Nanobody swaps at a helical face of YoeB

An exposed leucine on a helix lay at the heart of this site on the putative mRNA interferase YoeB from Bacteroidota. CDR1, CDR2 and CDR3, the binding loops of the starting nanobody, all converged on it. Every structure and outcome here came from computation, and none was measured.

Target sequence: MTFYKIAFTDEARNDVILSKKSNKQVYKKLVALFLELEEHPRTGTGKPKQLKTGKYAGMYSRRITDGHRLVYSINDNTCIVLVLSARDHYGDK

Starting nanobody: QLQLVESGGGLVQAGGSMRLSCAASRNTDDLIMGWHRQAPGKQRELVAKIFGGSTNYADSVKGRFTISRDNTKNTVYLQMNSLKVEDTAVYYCAATDYLDELAYWGQGTQVTVSS

Modelled complex:
Amino acid sequence: MTFYKIAFTDEARNDVILSKKSNKQVYKKLVALFLELEEHPRTGTGKPKQLKTGKYAGMYSRRITDGHRLVYSINDNTCIVLVLSARDHYGDK
Amino acid sequence: QLQLVESGGGLVQAGGSMRLSCAASRNTDDLIMGWHRQAPGKQRELVAKIFGGSTNYADSVKGRFTISRDNTKNTVYLQMNSLKVEDTAVYYCAATDYLDELAYWGQGTQVTVSS
Repeated sequence: MTFYKIAFTDEARNDVILSKKSNKQVYKKLVALFLELEEHPRTGTGKPKQLKTGKYAGMYSRRITDGHRLVYSINDNTCIVLVLSARDHYGDK
Repeated sequence: QLQLVESGGGLVQAGGSMRLSCAASRNTDDLIMGWHRQAPGKQRELVAKIFGGSTNYADSVKGRFTISRDNTKNTVYLQMNSLKVEDTAVYYCAATDYLDELAYWGQGTQVTVSS
């Protein structure tokens, strides 16, 4: 029943701007994901999951495209989703 | 640079259905398309928005209203079913860019639901 506002770190905002300029497929998927996050930040496309280890432990991820991940946190008290990263996930390479 | 023209509003009895259309003057594939409404004495509120295959709805209209898009006609629709008197408002089509927060608005179309 609650809509969330999407906020961005400076790094995440730059990730989105770059995708808008240079990778329309990634950008269009990001915008579609943001609409999902506003309504249901824990469910939807991109295999949402809570990260258990690493520098983003406790935060959430979704697949954008092959090799690209959206990483975000959810604050239910303020109804804010903070996007931390929207870039290549080089952890497997 | 982008013009939006709404149509399809009018008078309808409670429980009835109505479809609104929003014709855009150019391709809007890269924009979030949406419907807002403003009832007398109230603030304008989001009703529904669509981008690609993703949609969001206000809680008050979920299950009754459906937003859809025909990319070949640069047109967005709002199918309104099970209408209530509380749905009476001027309905506005909007097109926005997510990061830039630019908004283009139509002139609005009146929807009046009578009991």

Residues are numbered sequentially along each chain, not by an antibody scheme. The target's leucine, Leu35, belonged to a nonpolar surface that included Phe8, Val16, Ile17, Val31 and Phe34, bordered by the charged Lys20, Lys28, Glu38 and Glu39. The binder covered this surface with Ile32, Phe51, Tyr98 and Leu99, while its Lys49, Lys62 and Asp97 formed salt bridges to the target's Glu38, Glu39 and Lys20, respectively. Each round applied script-chosen swaps to the incumbent, the best design so far, and was judged against it.

In round 1, I32Y in CDR1 was predicted to be very harmful. The isoleucine had rested against the target's Val31 and Leu35, and with tyrosine the nanobody could not be placed reliably. The larger ring may not have fitted there.

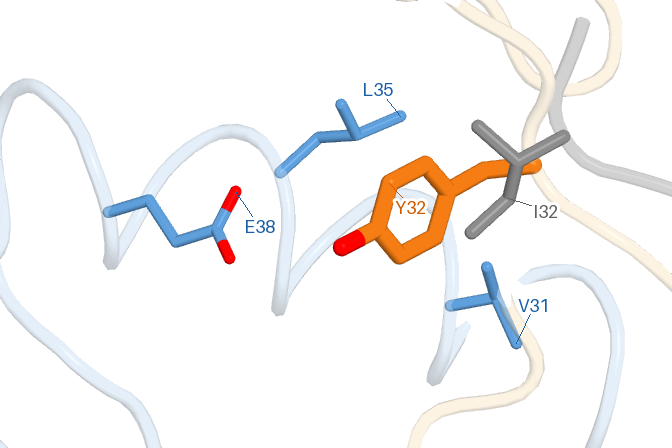
The I32Y swap, with the old side chain in gray, the new one in orange and the target's Val31, Leu35 and Glu38 in blue. These views use one predicted model apiece and draw its polar contacts as dashes; the description keeps to bonds found in a majority of the models.

Round 2 tried F51R in CDR2, also predicted to be severely harmful. Phenylalanine had lain across the target's Lys28, Val31 and Ala32, whereas arginine left no dependable model of the complex. A positive charge probably suited neither the nonpolar patch nor the lysine beside it.

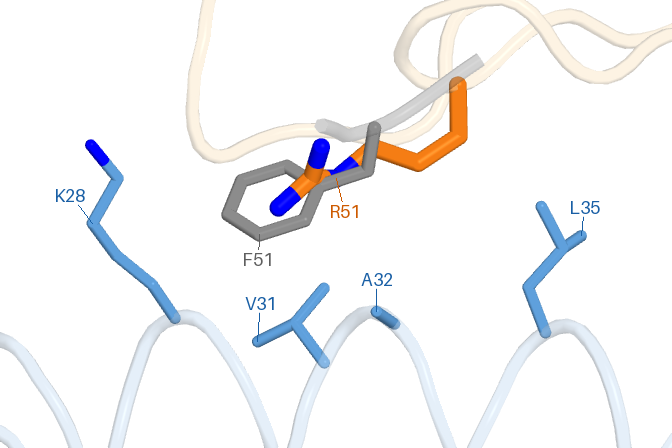
F51R beside the target's Lys28, Val31, Ala32 and Leu35.

A58T, the CDR2 swap of round 3, was predicted to be harmless. Alanine and threonine both only grazed the target's Phe3. Swaps that made no difference were not kept, so the starting design remained the incumbent.

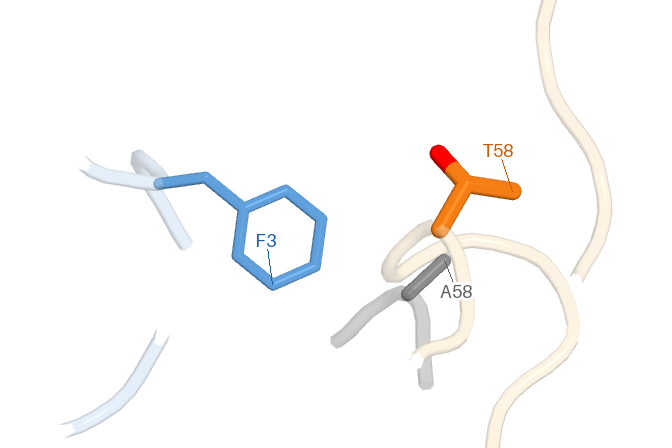
A58T with the target's Phe3.

The prediction for F51Q in round 4 was harmful. Glutamine held on to the target's Val31 but lost the ring's contacts with Lys28 and Ala32, suggesting that a flexible polar chain covered this part of the helix poorly even without a charge.

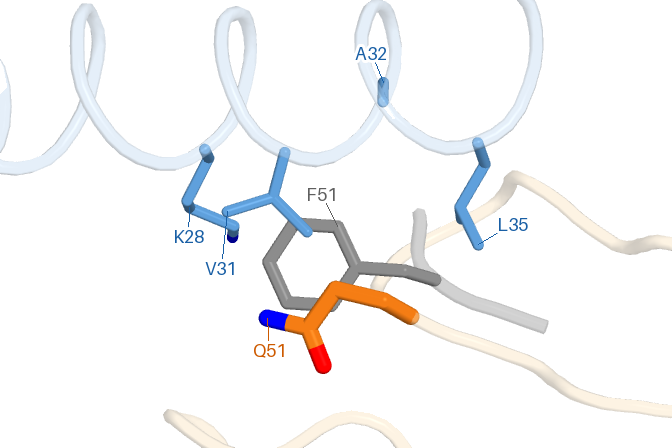
F51Q with the target's Lys28, Val31, Ala32 and Leu35.

Round 5 brought G52D to CDR2, with a neutral predicted effect. Glycine had made no lasting contact, and aspartate merely brushed the target's Lys28. The opposite charges formed no salt bridge.

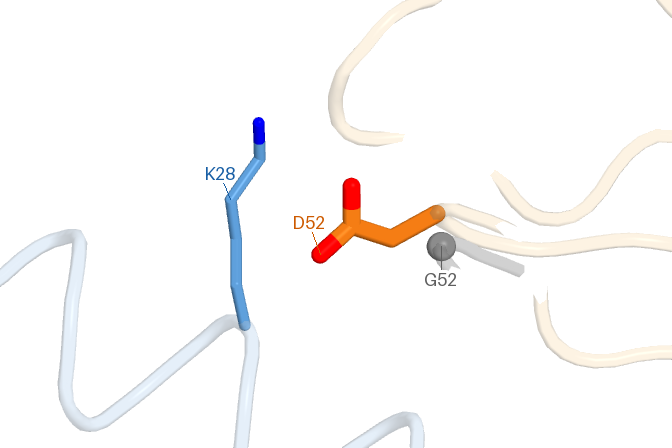
G52D near the target's Lys28.

In round 6, A58F was predicted to be harmless. Alanine's faint touch on the target's Phe3 gave way to no consistent contact at all, so the added ring found no partner.

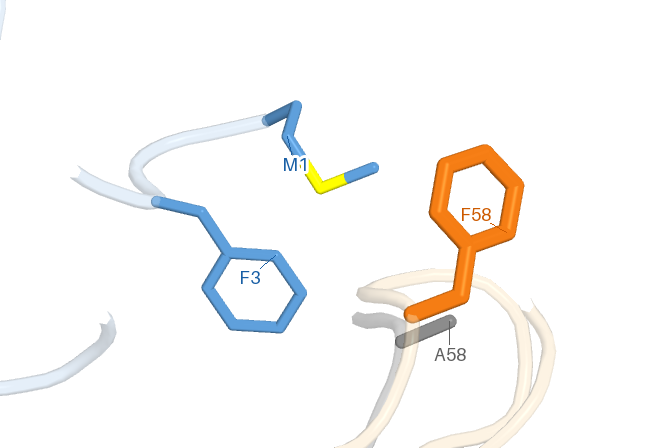
A58F with the target's Met1 and Phe3.

F51Y, in round 7, was likewise computed to be harmless. Tyrosine kept the contacts with the target's Lys28 and Val31 and exchanged Ala32 for Leu35. Set against arginine and glutamine, this suggested that the aromatic ring was what mattered.

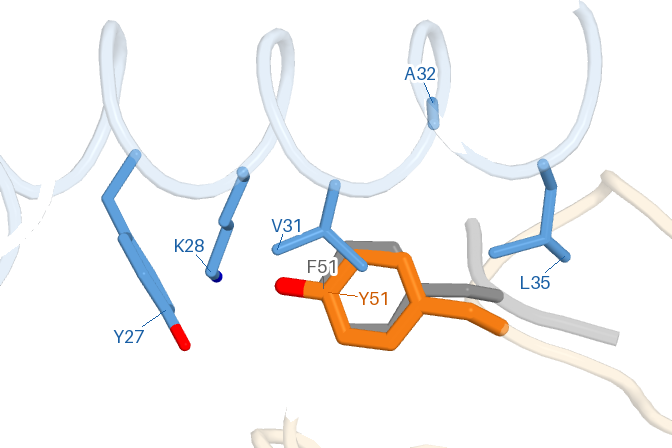
F51Y among the target's Tyr27, Lys28, Val31, Ala32 and Leu35.

Round 8 combined D97N, Y98K and L99F in CDR3, and the set was predicted to be very harmful. The binder's Asn97 lost the salt bridge to the target's Lys20, only skimming it and Tyr27. The binder's Tyr98 had nestled among the target's Ile6, Phe8, Val31, Phe34, Leu35 and Glu38, hydrogen bonding to the last, and lysine replaced all this with a salt bridge to that glutamate. The new Phe99 still met the target's Phe8 and Val16 but missed Ile17. Losing the tyrosine's broad nonpolar contact was a plausible cause, though no swap was tested alone.

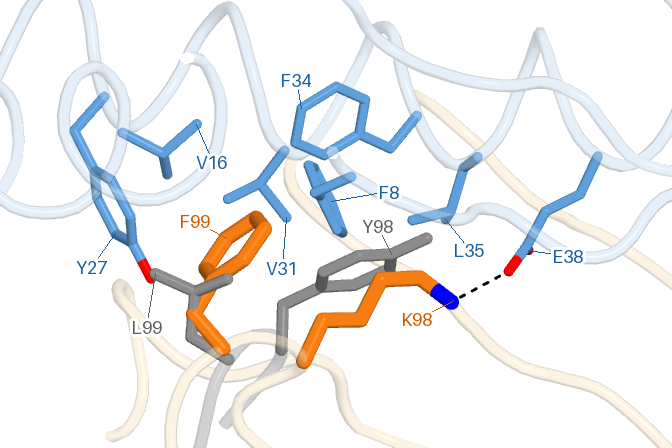
Y98K and L99F with the target's Phe8, Val16, Tyr27, Val31, Phe34, Leu35 and Glu38.

For round 9, D100E in CDR3 was predicted to be neutral. Neither acid engaged the target steadily, and the starting design still stood.

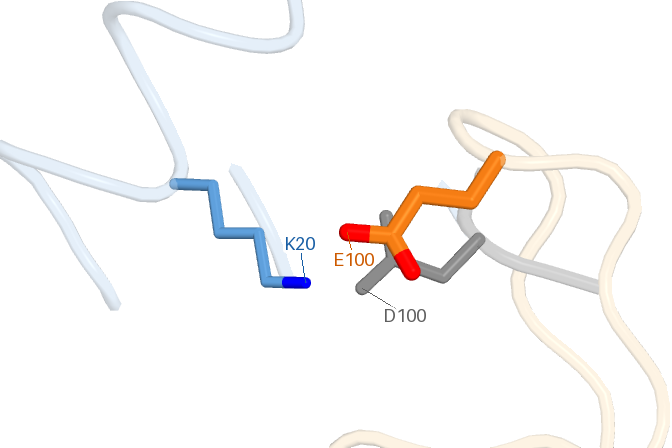
D100E near the target's Lys20.

Round 10 made the CDR3 swap L99I, which was predicted to be helpful. Isoleucine retained leucine's contacts with the target's Phe8, Val16 and Ile17 and also reached Arg13, to which its backbone formed a hydrogen bond. Since the two side chains are isomers, the gain probably came from shape, with branching nearer the backbone seating the loop better. This design became the incumbent.

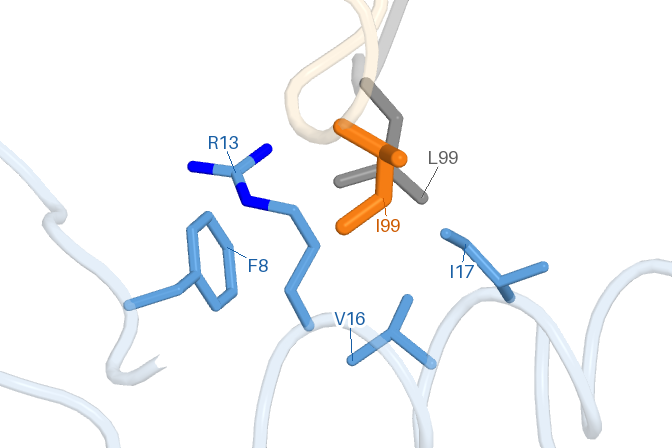
L99I against the target's Phe8, Arg13, Val16 and Ile17.

D97E was predicted to be harmless in round 11. Glutamate preserved the salt bridge to the target's Lys20, which apparently accepted either length of acid. Elsewhere the binder's Ile32 picked up contact with the target's Leu35, without a net benefit.

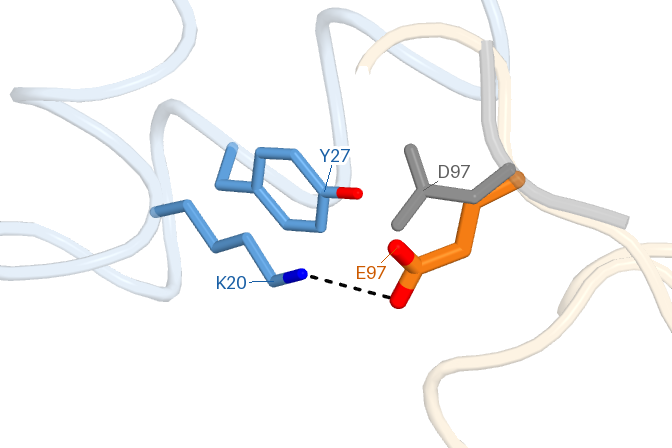
D97E with the target's Lys20 and Tyr27.

In round 12, F51V came out as very harmful in the prediction. The incumbent's ring had spanned the target's Lys28, Val31 and Leu35, and valine fell short of Lys28. The binder's Ile32 also lost the target's Val31, and its Asp59 lost a hydrogen bond to the backbone of the target's Met1. At the target's Leu35, the binder's Lys49 gained contact while its Tyr98 traded packing for a hydrogen bond to the backbone. Being nonpolar was seemingly not enough without the ring's reach.

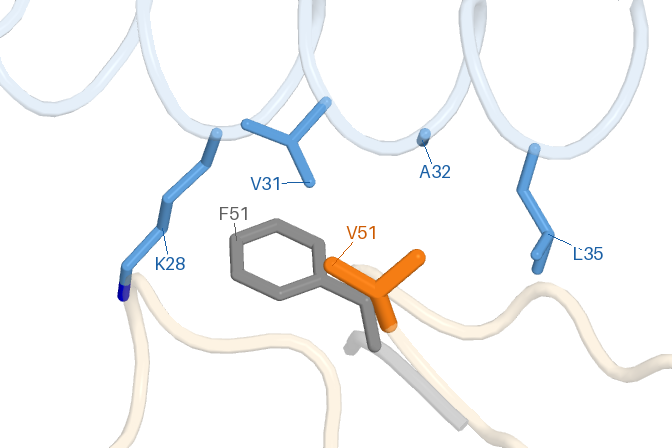
F51V beside the target's Lys28, Val31, Ala32 and Leu35.

Round 13 repeated F51Y, now alongside Ile99, and it was again predicted to be harmless. Both rings covered the target's Lys28, Val31 and Leu35, and the hydroxyl added no evident advantage.

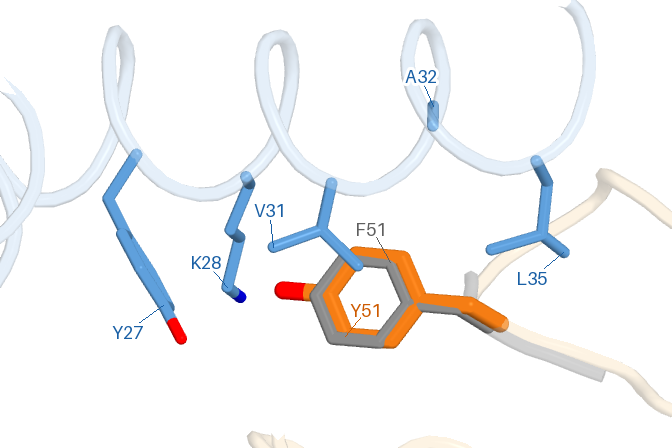
F51Y with the target's Tyr27, Lys28, Val31, Ala32 and Leu35.

S54V, in CDR2, was predicted to be helpful in round 14. In the incumbent, serine had made only glancing contact with the target's Ala32 and Leu35, whereas valine settled against Leu35 and Glu36. The binder's Ile32 also gained contact with that leucine. A small nonpolar side chain likely covered this edge of the patch better than a hydroxyl did. The swap joined L99I in the incumbent.

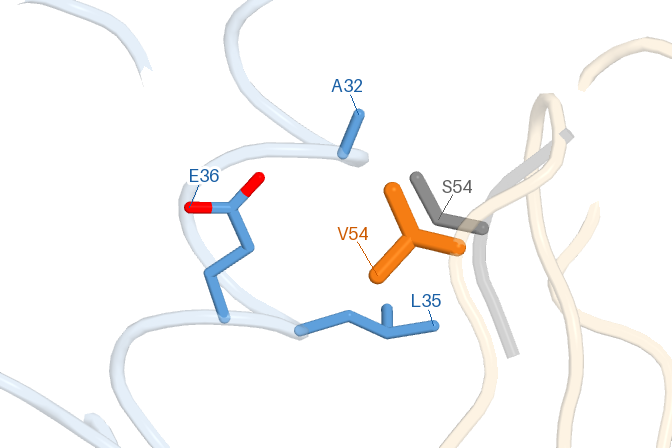
S54V against the target's Ala32, Leu35 and Glu36.

Round 15 placed G53R next door, a swap predicted to be harmless. Neither glycine nor arginine held any contact with the target. The binder's Tyr98 gained a hydrogen bond to the backbone of the target's Leu35, but the incumbent stayed.

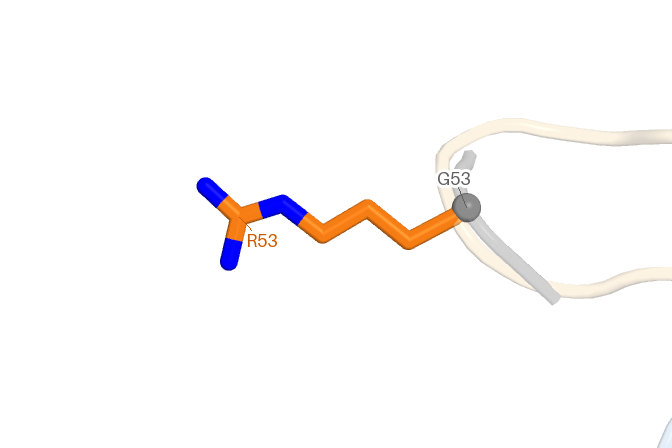
G53R, with no target residue close enough to be drawn.

The predicted effect of I32V in round 16 was neutral. Valine kept the target's Leu35 and let go of Val31, while the binder's Val54 and Tyr98 lost the target's Glu36 and Ile6, respectively. The contacts did not explain why these losses were tolerated.

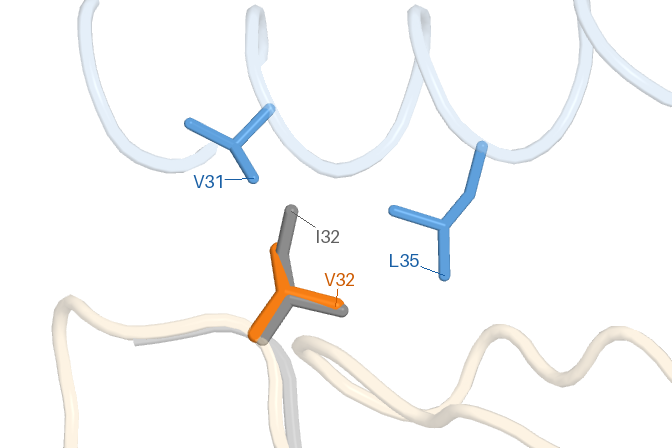
I32V with the target's Val31 and Leu35.

Round 17 joined D30I in CDR1 with T55R and N56L in CDR2, together predicted to be helpful. The binder's Asn56 had leaned on the target's Phe3 and hydrogen bonded to Glu38 and the backbone of Leu35. Leucine gave up those bonds and fitted against the target's Phe3, Leu35, Glu38 and Glu39. The other swaps stayed peripheral: aspartate at position 30 had grazed the target's Tyr27, isoleucine also brushed Lys20, Lys24 and Lys28, and either residue at 55 only skimmed the target's Glu39.

Around the target's Leu35, the binder's Lys49 gained contact, its Tyr98 gained a hydrogen bond to the backbone and its Phe51 lost contact. Broader packing at position 56 was one possible source of the gain, but the swaps were never separated. All three were carried forward.

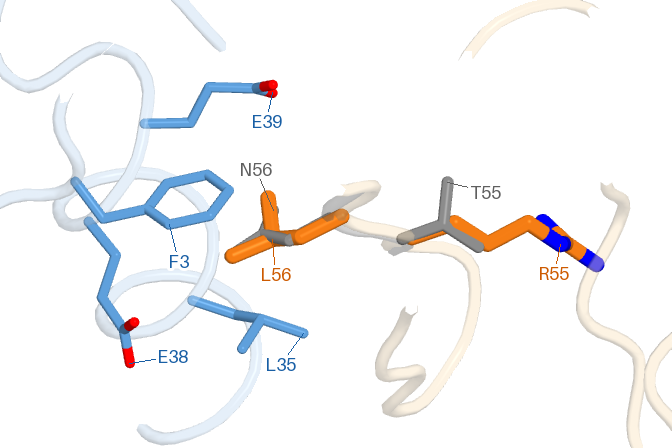
N56L and T55R with the target's Phe3, Leu35, Glu38 and Glu39.

In round 18, I50V in CDR2 was predicted to be harmless. Both side chains scarcely reached the target's Leu35, and the incumbent kept its isoleucine.

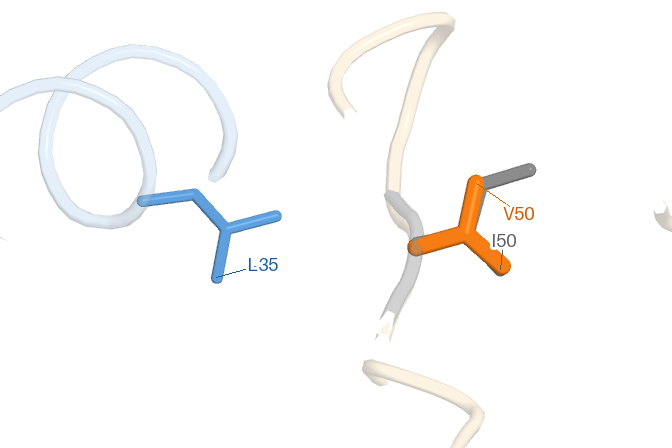
I50V near the target's Leu35.

The best design overall came from round 17 and carried D30I, S54V, T55R, N56L and L99I. It was predicted to be far better than the start, with a confidently modelled interface.

Final nanobody: QLQLVESGGGLVQAGGSMRLSCAASRNTDILIMGWHRQAPGKQRELVAKIFGGVRLYADSVKGRFTISRDNTKNTVYLQMNSLKVEDTAVYYCAATDYIDELAYWGQGTQVTVSS

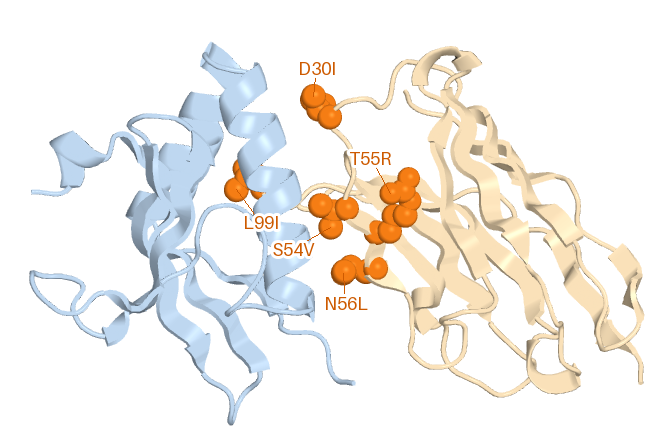
The whole final complex, with the target in pale blue, the binder in pale orange and side chains that differ from the start as orange spheres.

The predictions favored close nonpolar coverage of the helix bearing the target's Val31 and Leu35. On the binder, that meant an aromatic ring, phenylalanine or tyrosine, at 51, a compact isoleucine or valine at 32, and valine over serine at 54. Leucine at 56 was favored as part of a set with Ile30 and Arg55. In CDR3, the best design kept Tyr98 between the target's strand and helix, and isoleucine was preferred to leucine at 99. Around this core, the binder's Asp29 paired with the target's Lys28, its Asp97 and Asp100 with Lys20, its Lys49 with Glu38 and its Lys62 with Glu39, though most of these pairs were not tested individually.

The predictions argued against tyrosine at binder position 32, against arginine, glutamine or valine in place of the ring at 51, and against the combined D97N, Y98K and L99F. They showed nothing to gain from the swaps tried at 50, 52, 53, 58 and 100, where the side chains had made little or no contact with the target.